# Nanobody variants against a RES domain-containing protein

The target is a RES domain-containing protein from Mycobacteriales.

Target sequence: MPLPAGTELWRIHHEIYAANAMNPTPRPTIPGGARFDSLTGDYAYIYLGDSPEAAVAETLCRDLAVTARPRLVPRARISGRVLSRLTVITEMTMIALHGPHLSAVGQDTWLTKSDPSDYVHTRTWAHALFAAAPSADGLVYRCRHNEDRFAWMLATNPTLTIHPALNVDSDDSVPLQSTIGLVLVERMLAHYNATLASTV

Starting nanobody, numbered sequentially along the chain: QVQLVESGGGMVQPGGSLRLSCAASGFPFSRNSMSWVRRAPGKGPEWVSDIIWYGDLTWYADSVKGRFTISRDNAKNTLYLQMNSLKPEDTALYYCARRIHAVDNGFKHWGQGTQVTVSS

Here is the predicted structure of the unmutated complex.
């Protein structure tokens, strides 16, 4: 499945890293890390959303319980964080993990919707998928908390610190603790029946 | 090449109204936050209003709140400032600018400005 040049993608990341900085950290265990992190460090990884709302869902809402009650996001989750817009400058090829494509790879929504307790297993699947499709540049799947939105995990040679197909203008970034950033975060979290925890 | 061209300035009596326009080109207008900034005679720049790329959220300086309305038409790449109940203190050169949020008071790509004069 192609990810075309000119596509806009969104990410929440720590301000000390460039928005297109790759994560080389091996994640063989839980807790910590995300669904498709490399167990071994055989690939570096970056997660992106198709919109600001997808970036919020995949970063700030990732670990929220599935419940009808309003949820609180710890303020530590936005500390030093920025929302950035990125542009794809080179077409990439994705393994699709949504709709009929999940069935075609021998999986169901567990792979993309399971909670963090399963991440060693979902990471094992990511390694197997890339081994079976060595020309693939990443994974595309629906956000756990927002079925209307897509998330992307891009994988590169672990020696690359910057993704070569992602362009960034730092002027497009919004610090989440700024006055505007806090308003945007609260507005976007409200879509998920969530809000930032109090400052106490 | 980025261009911002302001228009709609002029002379008006106190209590009057003006509508400023800013024609934008050379960048993705709808993907950017935009601002009005003014410079009164003998003074530095004063921020007037923002309209934000997300949800068209708006913000105003206390000195203009309730009197001025910022808006935009993304199909025409045009930013507006509706100014009502004008006061002599509103006399200034009015600029539109691209607002950037990466730094406090970050502005990029300025127009030449349009003069507003409120005669008492």
């Amino acid at each position: 499945m192609p990810l075309p040049a000119g596509t806009e993608l969104w990410r929440i990341h720590h301000e000390i890293y460039a928005a297109n900085a790759m994560n080389p950290t091996p994640r063989p265990t839980i807790p910590g890390g995300a669904r498709f992190d490399s167990l071994t460090g055989d690939y570096a990884y970056i997660y992106l959303g198709d919109s600001p709302e997808a970036a919020v869902a995949e970063t700030l809402c990732r670990d929220l319980a599935v419940t009808a009650r309003p949820r609180l996001v710890p303020r530590a989750r936005i500390s030093g964080r920025v929302l950035s817009r990125l542009t794809v400058i080179t077409e990439m090829t994705m393994i699709a993990l949504h709709g009929p494509h999940l069935s075609a790879v021998g999986q169901d929504t567990w792979l993309t919707k399971s909670d963090p307790s399963d991440y060693v297993h979902t990471r094992t699947w990511a390694h197997a998928l890339f081994a079976a499709a060595p020309s693939a540049d990443g994974l595309v799947y629906r956000c756990r908390h927002n079925e209307d939105r897509f998330a992307w995990m891009l994988a590169t040679n672990p020696t690359l610190t910057i993704h070569p197909a992602l362009n960034v203008d730092s002027d497009d970034s919004v610090p989440l603790q700024s006055t505007i950033g806090l308003v945007l975060v609260e507005r976007m979290l409200a879509h998920y029946n969530a809000t930032l925890a109090s400052t106490v | 090449q980025v261009q911002l061209v302001e228009s709609g300035g002029g002379m008006v009596q106190p209590g009057g109204s003006l509508r400023l326009s800013c024609a934008a080109s050379g960048f993705p207008f709808s993907r950017n936050s935009m601002s009005w900034v003014r410079r009164a005679p003998g003074k530095g720049p004063e921020w007037v209003s923002d309209i934000i790329w997300y949800g068209d959220l708006t913000w105003y300086a206390d000195s203009v709140k309730g009197r001025f309305t910022i808006s935009r038409d993304n199909a025409k790449n045009t930013l507006y400032l509706q100014m009502n109940s004008l006061k002599p203190e509103d006399t200034a050169l009015y600029y539109c600018a691209r607002r950037i949020h990466a730094v406090d008071n970050g502005f990029k790509h300025w127009g030449q400005g349009t003069q507003v004069t409120v005669s008492s």

All structures and outcomes here are computed predictions, and none comes from an assay.

## CDR1, CDR2 and CDR3 contacts

Step 1 evaluates R31W in CDR1. This binder is predicted to bind more weakly than the starting design, which remains the current lead. Binder Arg31 forms a salt bridge with target Glu8 and a backbone hydrogen bond to target Arg85. Tryptophan cannot supply the charge, a plausible cause, although the variant's pose is uncertain.

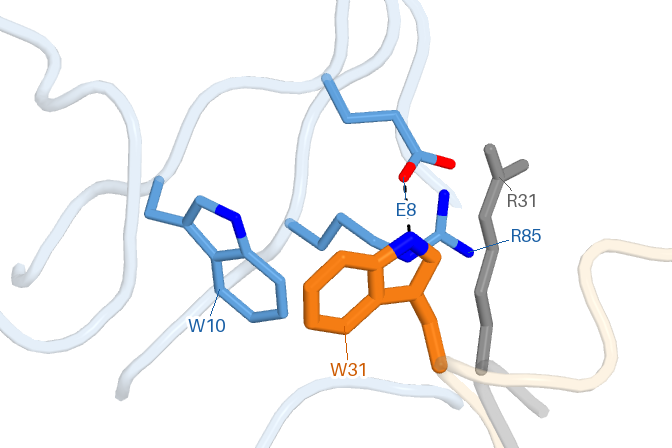
R31W near target Glu8, Trp10 and Arg85, with the old side chain gray, the new one orange and target residues blue. Only one of the repeated predictions is pictured each time, with dashes for its possible hydrogen bonds; the text counts only contacts that most of the models share.

In step 2, the binder with R31W, I100Y and H101K is predicted to fall far short of the current lead. In CDR3, Ile100 normally rests against target Asp171, and His101 against target Val174 and Ile180. The variant cannot be placed reliably, but its larger loss relative to R31W alone suggests that one or both CDR3 mutations add harm.

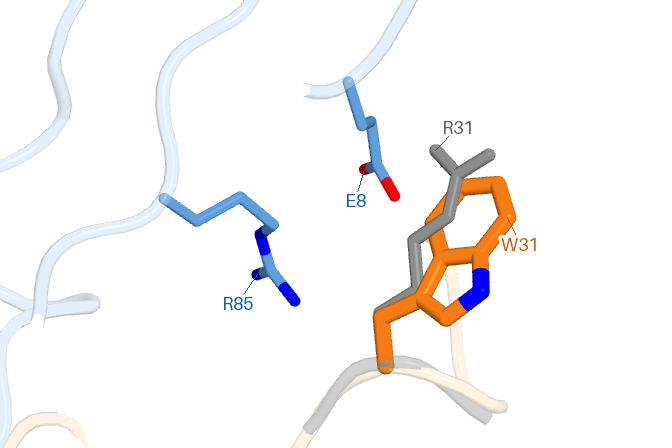
R31W overlaid on the earlier design's pose, with target Glu8 and Arg85.

In step 3, L57Y in CDR2 is predicted to reduce affinity sharply compared with the current lead. Binder Leu57 lies against Arg187 on a target helix. A rigid aromatic ring may fit poorly there, though no dependable pose shows this.

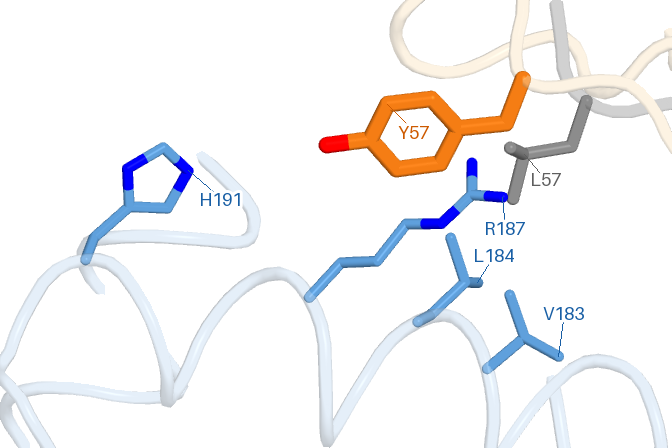
L57Y with target Val183, Leu184, Arg187 and His191.

The binder bearing Y54F, L57F and I100E, in step 4, performs far worse in prediction than the current lead. Binder Tyr54 sits among target Pro52, Glu53, Leu184, Arg187 and Met188, and hydrogen-bonds to Glu53. The mutations remove its hydroxyl, enlarge residue 57 and put an acid where Ile100 meets target Asp171. Any could contribute, and the new contacts are unresolved.

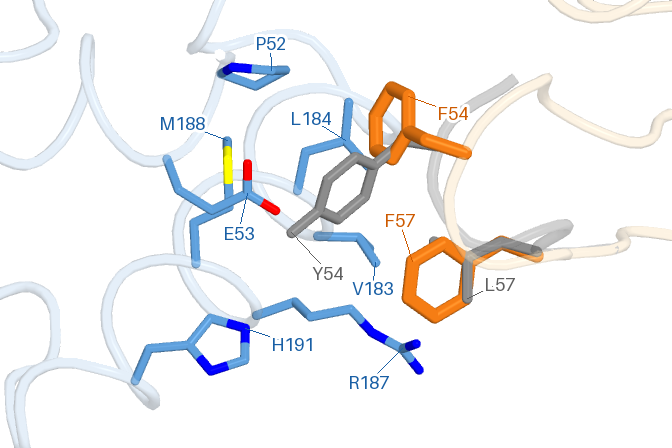
Y54F and L57F overlaid on the earlier design's pose, with target residues including Glu53, Leu184 and Arg187.

Step 5 alters the binder by R31Y, W53R and H101W, and its predicted grip loosens greatly. In the current lead, CDR2 Trp53 nestles against target Trp10, Pro52, Leu83 and Val174. Arginine probably suits this nonpolar patch poorly, but the Arg31 charge and His101 also go, and no trustworthy pose emerges.

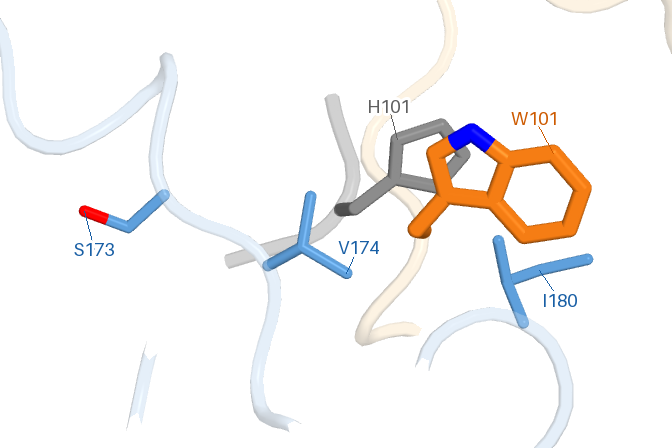
H101W overlaid on the earlier design's pose, with target Ser173, Val174 and Ile180.

Following I100Y in step 6, predicted binding is greatly reduced. Tyrosine may be too bulky where binder Ile100 meets Asp171 in a target loop, although its placement is uncertain. This mutation alone could account for the large loss in step 2.

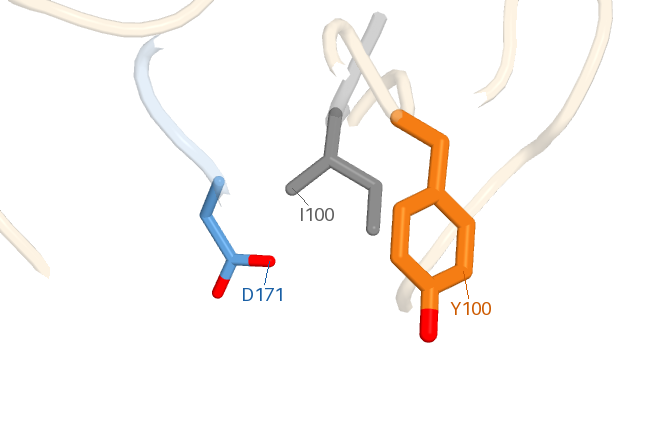
I100Y with target Asp171.

Step 7 evaluates R31K, H101W and K108N. This binder is predicted to bind far more weakly than the current lead. Position 31 stays positive, but residue 101 grows and asparagine cannot keep the salt bridge from CDR3 Lys108 to target Asp171. These effects cannot be separated, and the complex is poorly defined.

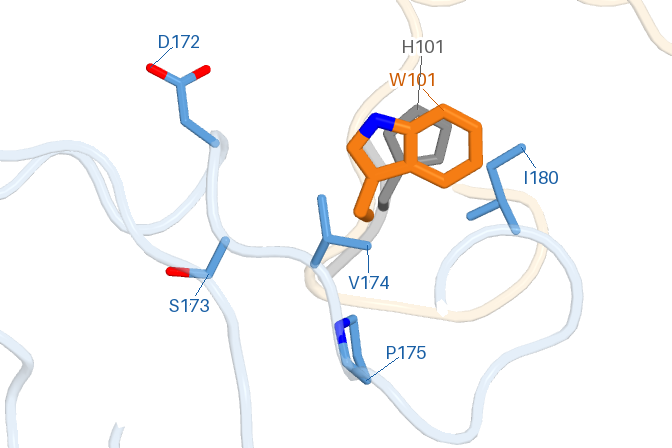
H101W with target Asp172, Ser173, Val174, Pro175 and Ile180.

In step 8, the binder with K108D is predicted to underperform the current lead by a wide margin. An acid replaces the positive partner of target Asp171. Attraction probably becomes repulsion, an inference from chemistry because the variant has no reliable pose.

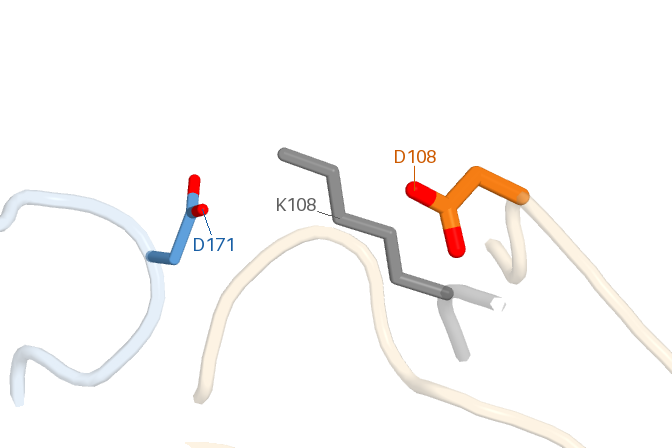
K108D with target Asp171.

In step 9, R31S, Y54G and I100E together are predicted to lower affinity far below that of the current lead. They remove the charge facing target Glu8, delete the binder's Tyr54 ring and add an acid near target Asp171. Each is plausibly costly, but none is isolated and the resulting geometry is unclear.

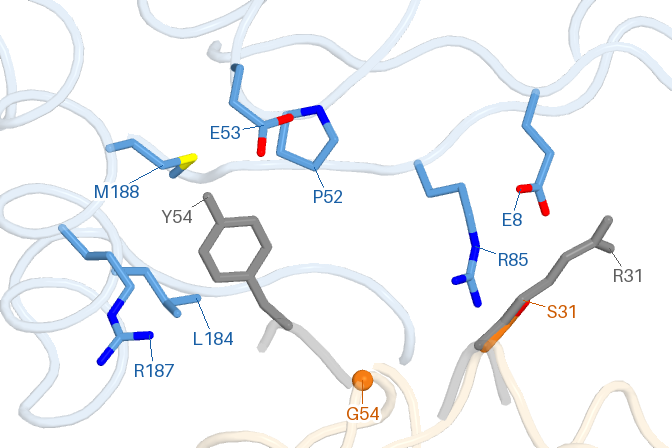
Y54G and R31S overlaid on the earlier design's pose, with target residues including Glu8, Glu53, Arg85 and Leu184.

## The target's 170–180 stretch and neighboring sites

The binder bearing D104E in CDR3, in step 10, is predicted to outperform the current lead and replaces it. Binder Asp104 has no persistent target contact, whereas Glu104 just grazes target Ser178 and Thr179. The extra methylene may supply useful reach. So light a contact explains the gain only partly, especially as binder Tyr54 loses its packing against target Arg187.

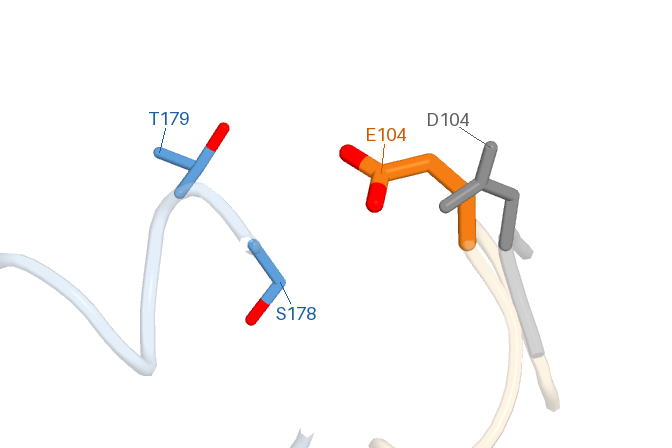
D104E with target Ser178 and Thr179.

Step 11 alters the new lead by R31V, Y54M and R98N, and its predicted grip is much loosened. Valine and asparagine cannot form the salt bridges from binder Arg31 to target Glu8 and from CDR3 Arg98 to target Asp172. Methionine also lacks the hydroxyl that bonds to target Glu53. These losses may combine, but the variant's arrangement is uncertain.

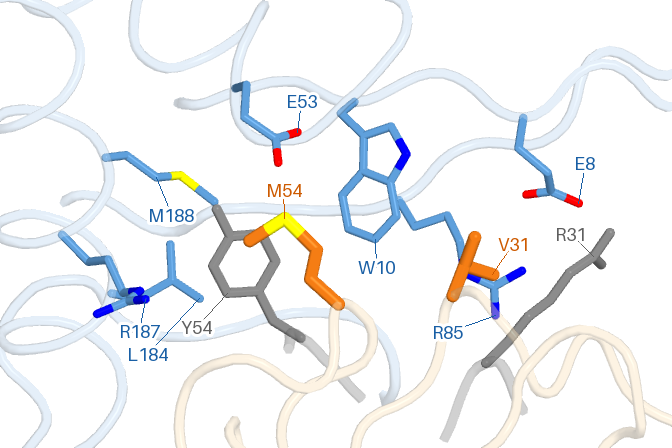
Y54M and R31V with target residues including Glu8, Glu53, Arg85 and Met188.

Following D56N, W59F and A102S in step 12, predicted binding is enhanced, and all three carry forward. In CDR2, residue 56 makes no lasting contact in either form, while Phe59 keeps target Ile180 and gives up Val183. In CDR3, Ser102 retains alanine's backbone-to-backbone hydrogen bond with target Ser173. Elsewhere, binder Tyr54 regains target Arg187, and binder Glu104 hydrogen-bonds to the backbone of target Thr179. The benefit may therefore be indirect, and no single mutation can be credited.

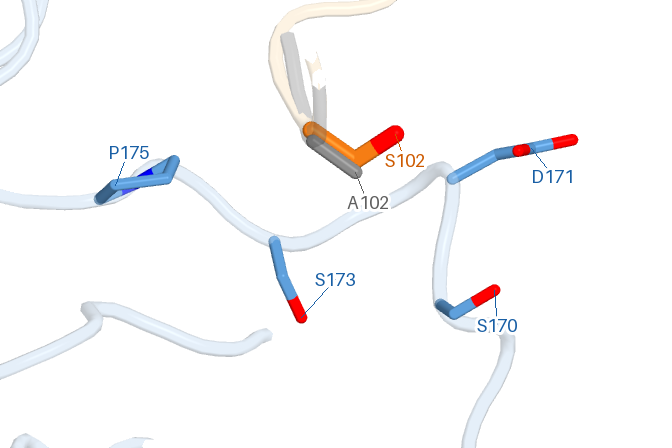
A102S with target Ser170, Asp171, Ser173 and Pro175.

Step 13 evaluates F59W, S102R and K108R. This binder is predicted to bind more weakly than the current lead. Binder Trp59 recovers target Val183, Arg102 keeps the backbone bond to target Ser173, and Arg108 keeps the salt bridge to target Asp171. The contacts do not explain the decline.

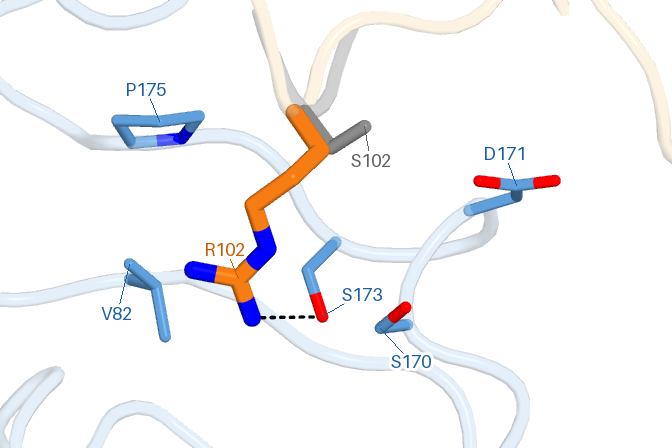
S102R with target Val82, Ser170, Asp171, Ser173 and Pro175.

## CDR2 and the flanking loops

In step 14, the binder with G55E in CDR2 is predicted to outbind the current lead and takes its place. Binder Gly55 has no stable contact, whereas Glu55 forms a salt bridge with target Arg187 and a hydrogen bond to target His191. These links to the helix apparently outweigh the nearby like charge of target Glu53.

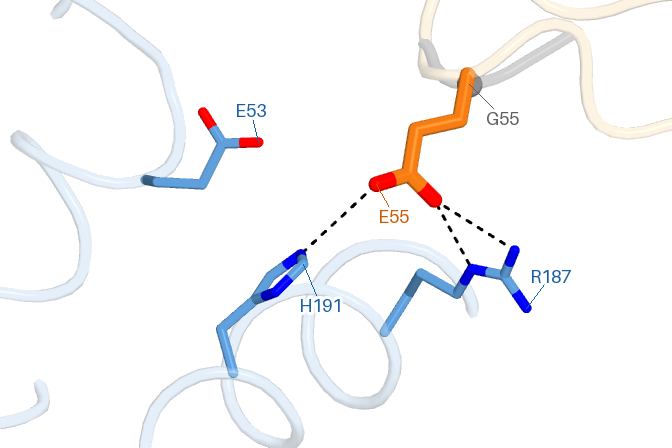
G55E with target Glu53, Arg187 and His191.

In step 15, Y54M is predicted to reduce affinity greatly compared with the current lead. Methionine still touches target Pro52, Leu184 and Met188, but loses tyrosine's packing against target Glu53 and Arg187 and its hydrogen bonds to Glu53 and His191. Binder Glu104 also loses hold of target Ser178 and Thr179. The site seems to need more than hydrophobic bulk, favoring a ring with a polar tip.

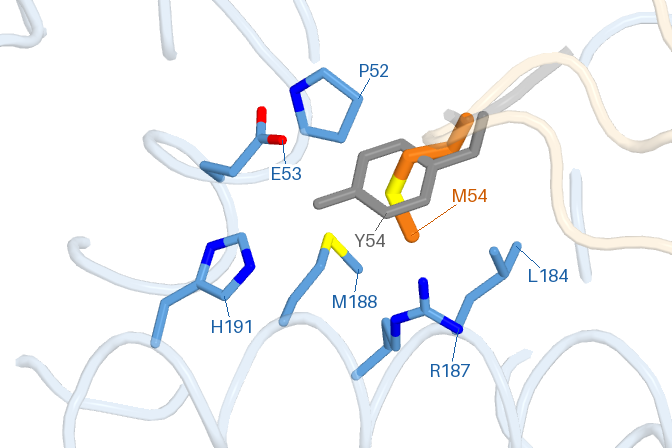
Y54M with target Pro52, Glu53, Leu184, Arg187, Met188 and His191.

The binder bearing N32Y, F59W and V103T, in step 16, is predicted to underperform the current lead. In CDR1, Tyr32 adds packing and a hydrogen bond to target Asp172, where asparagine makes no regular contact. Binder Trp59 again reaches target Val183, and CDR3 residue 103 remains unengaged. However, packing is lost between binder Ile52 and target Ile180, and between binder Lys108 and target Asp171. The added contacts may come at the expense of the existing fit.

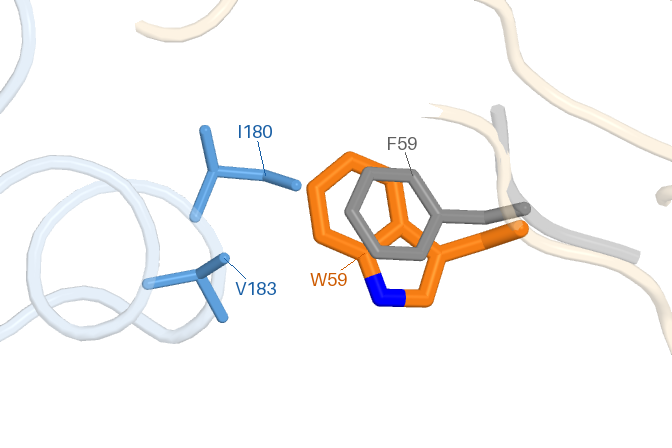
F59W with target Ile180 and Val183.

Step 17 alters the binder by W53Y, and its predicted grip slackens greatly. Binder Trp53 covers target Trp10 and Pro52, while tyrosine reaches only Trp10. Binder His101 gains a backbone hydrogen bond with target Asp171, but binder Glu104 and Lys108 lose packing against target Ser178 and Asp171, respectively. The larger indole probably fills this patch better and helps seat the other loops.

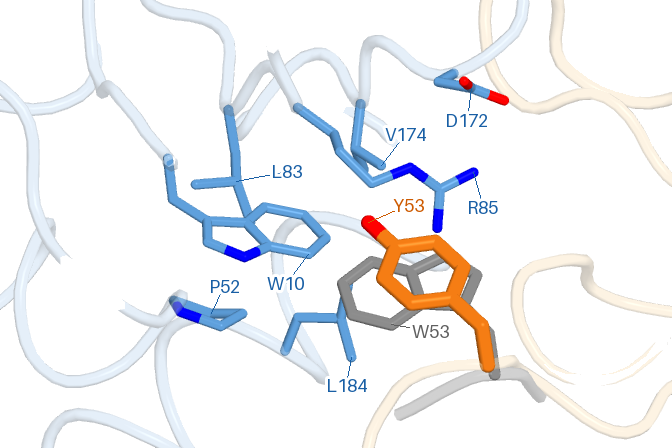
W53Y with target residues including Trp10, Pro52, Leu83 and Val174.

Following S102D in step 18, predicted binding falls steeply. The backbone hydrogen bond to target Ser173, which alanine, serine and arginine all support, disappears, and the new carboxylate lies close to target Asp171. Charge repulsion probably disrupts the backbone pairing.

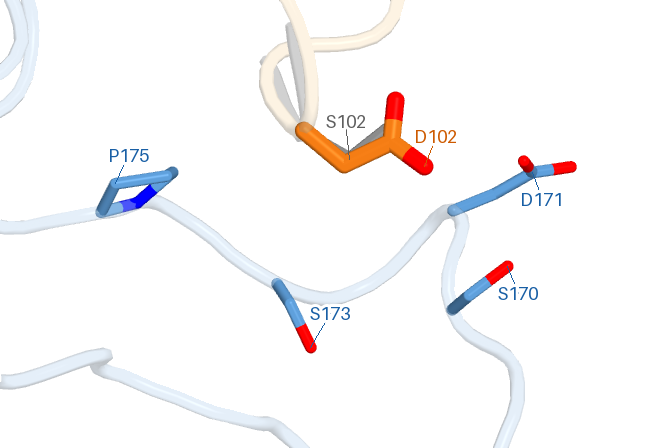
S102D with target Ser170, Asp171, Ser173 and Pro175.

## The whole interface

The best design is the lead from step 14, carrying G55E, D56N, W59F, A102S and D104E. It is predicted to bind far better than the start, with moderate confidence in the modeled interface.

Final sequence: QVQLVESGGGMVQPGGSLRLSCAASGFPFSRNSMSWVRRAPGKGPEWVSDIIWYENLTFYADSVKGRFTISRDNAKNTLYLQMNSLKPEDTALYYCARRIHSVENGFKHWGQGTQVTVSS

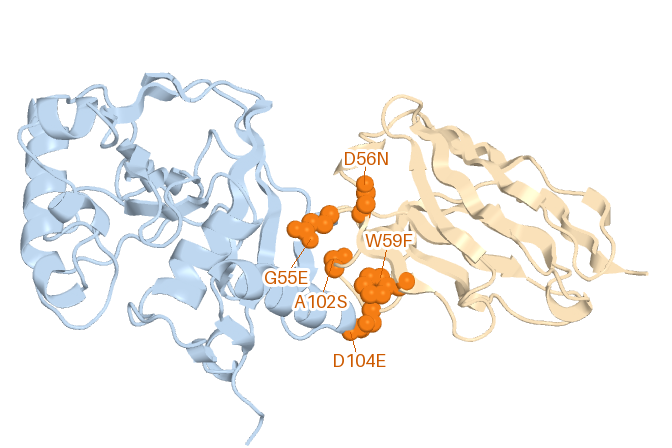
The final complex, with the target pale blue, the binder pale orange and side chains that differ from the start as orange spheres.

The predictions favor an aromatic core in CDR2. Binder Trp53 spans target Trp10 and Pro52, and binder Tyr54 combines packing against the target helix with hydrogen bonds to target Glu53 and His191. Glutamate at binder position 55 adds a partner for target Arg187. Nonpolar binder residues surround this core, with Leu57 against target Arg187, and Ile52 and Phe59 against target Ile180, although phenylalanine's own contribution is never isolated.

In CDR3, the favored binder offers Ile100 and a positive residue 108 to target Asp171, and His101 to target Val174 and Ile180. Its residue 102 pairs with the backbone of target Ser173, and its Glu104 reaches target Ser178 and Thr179. In CDR1, Arg31 complements target Glu8.

The predictions disfavor aspartate at binder positions 102 and 108 beside the target's acidic loop, tyrosine at 53, 57 or 100, methionine at 54, and tryptophan in place of Arg31.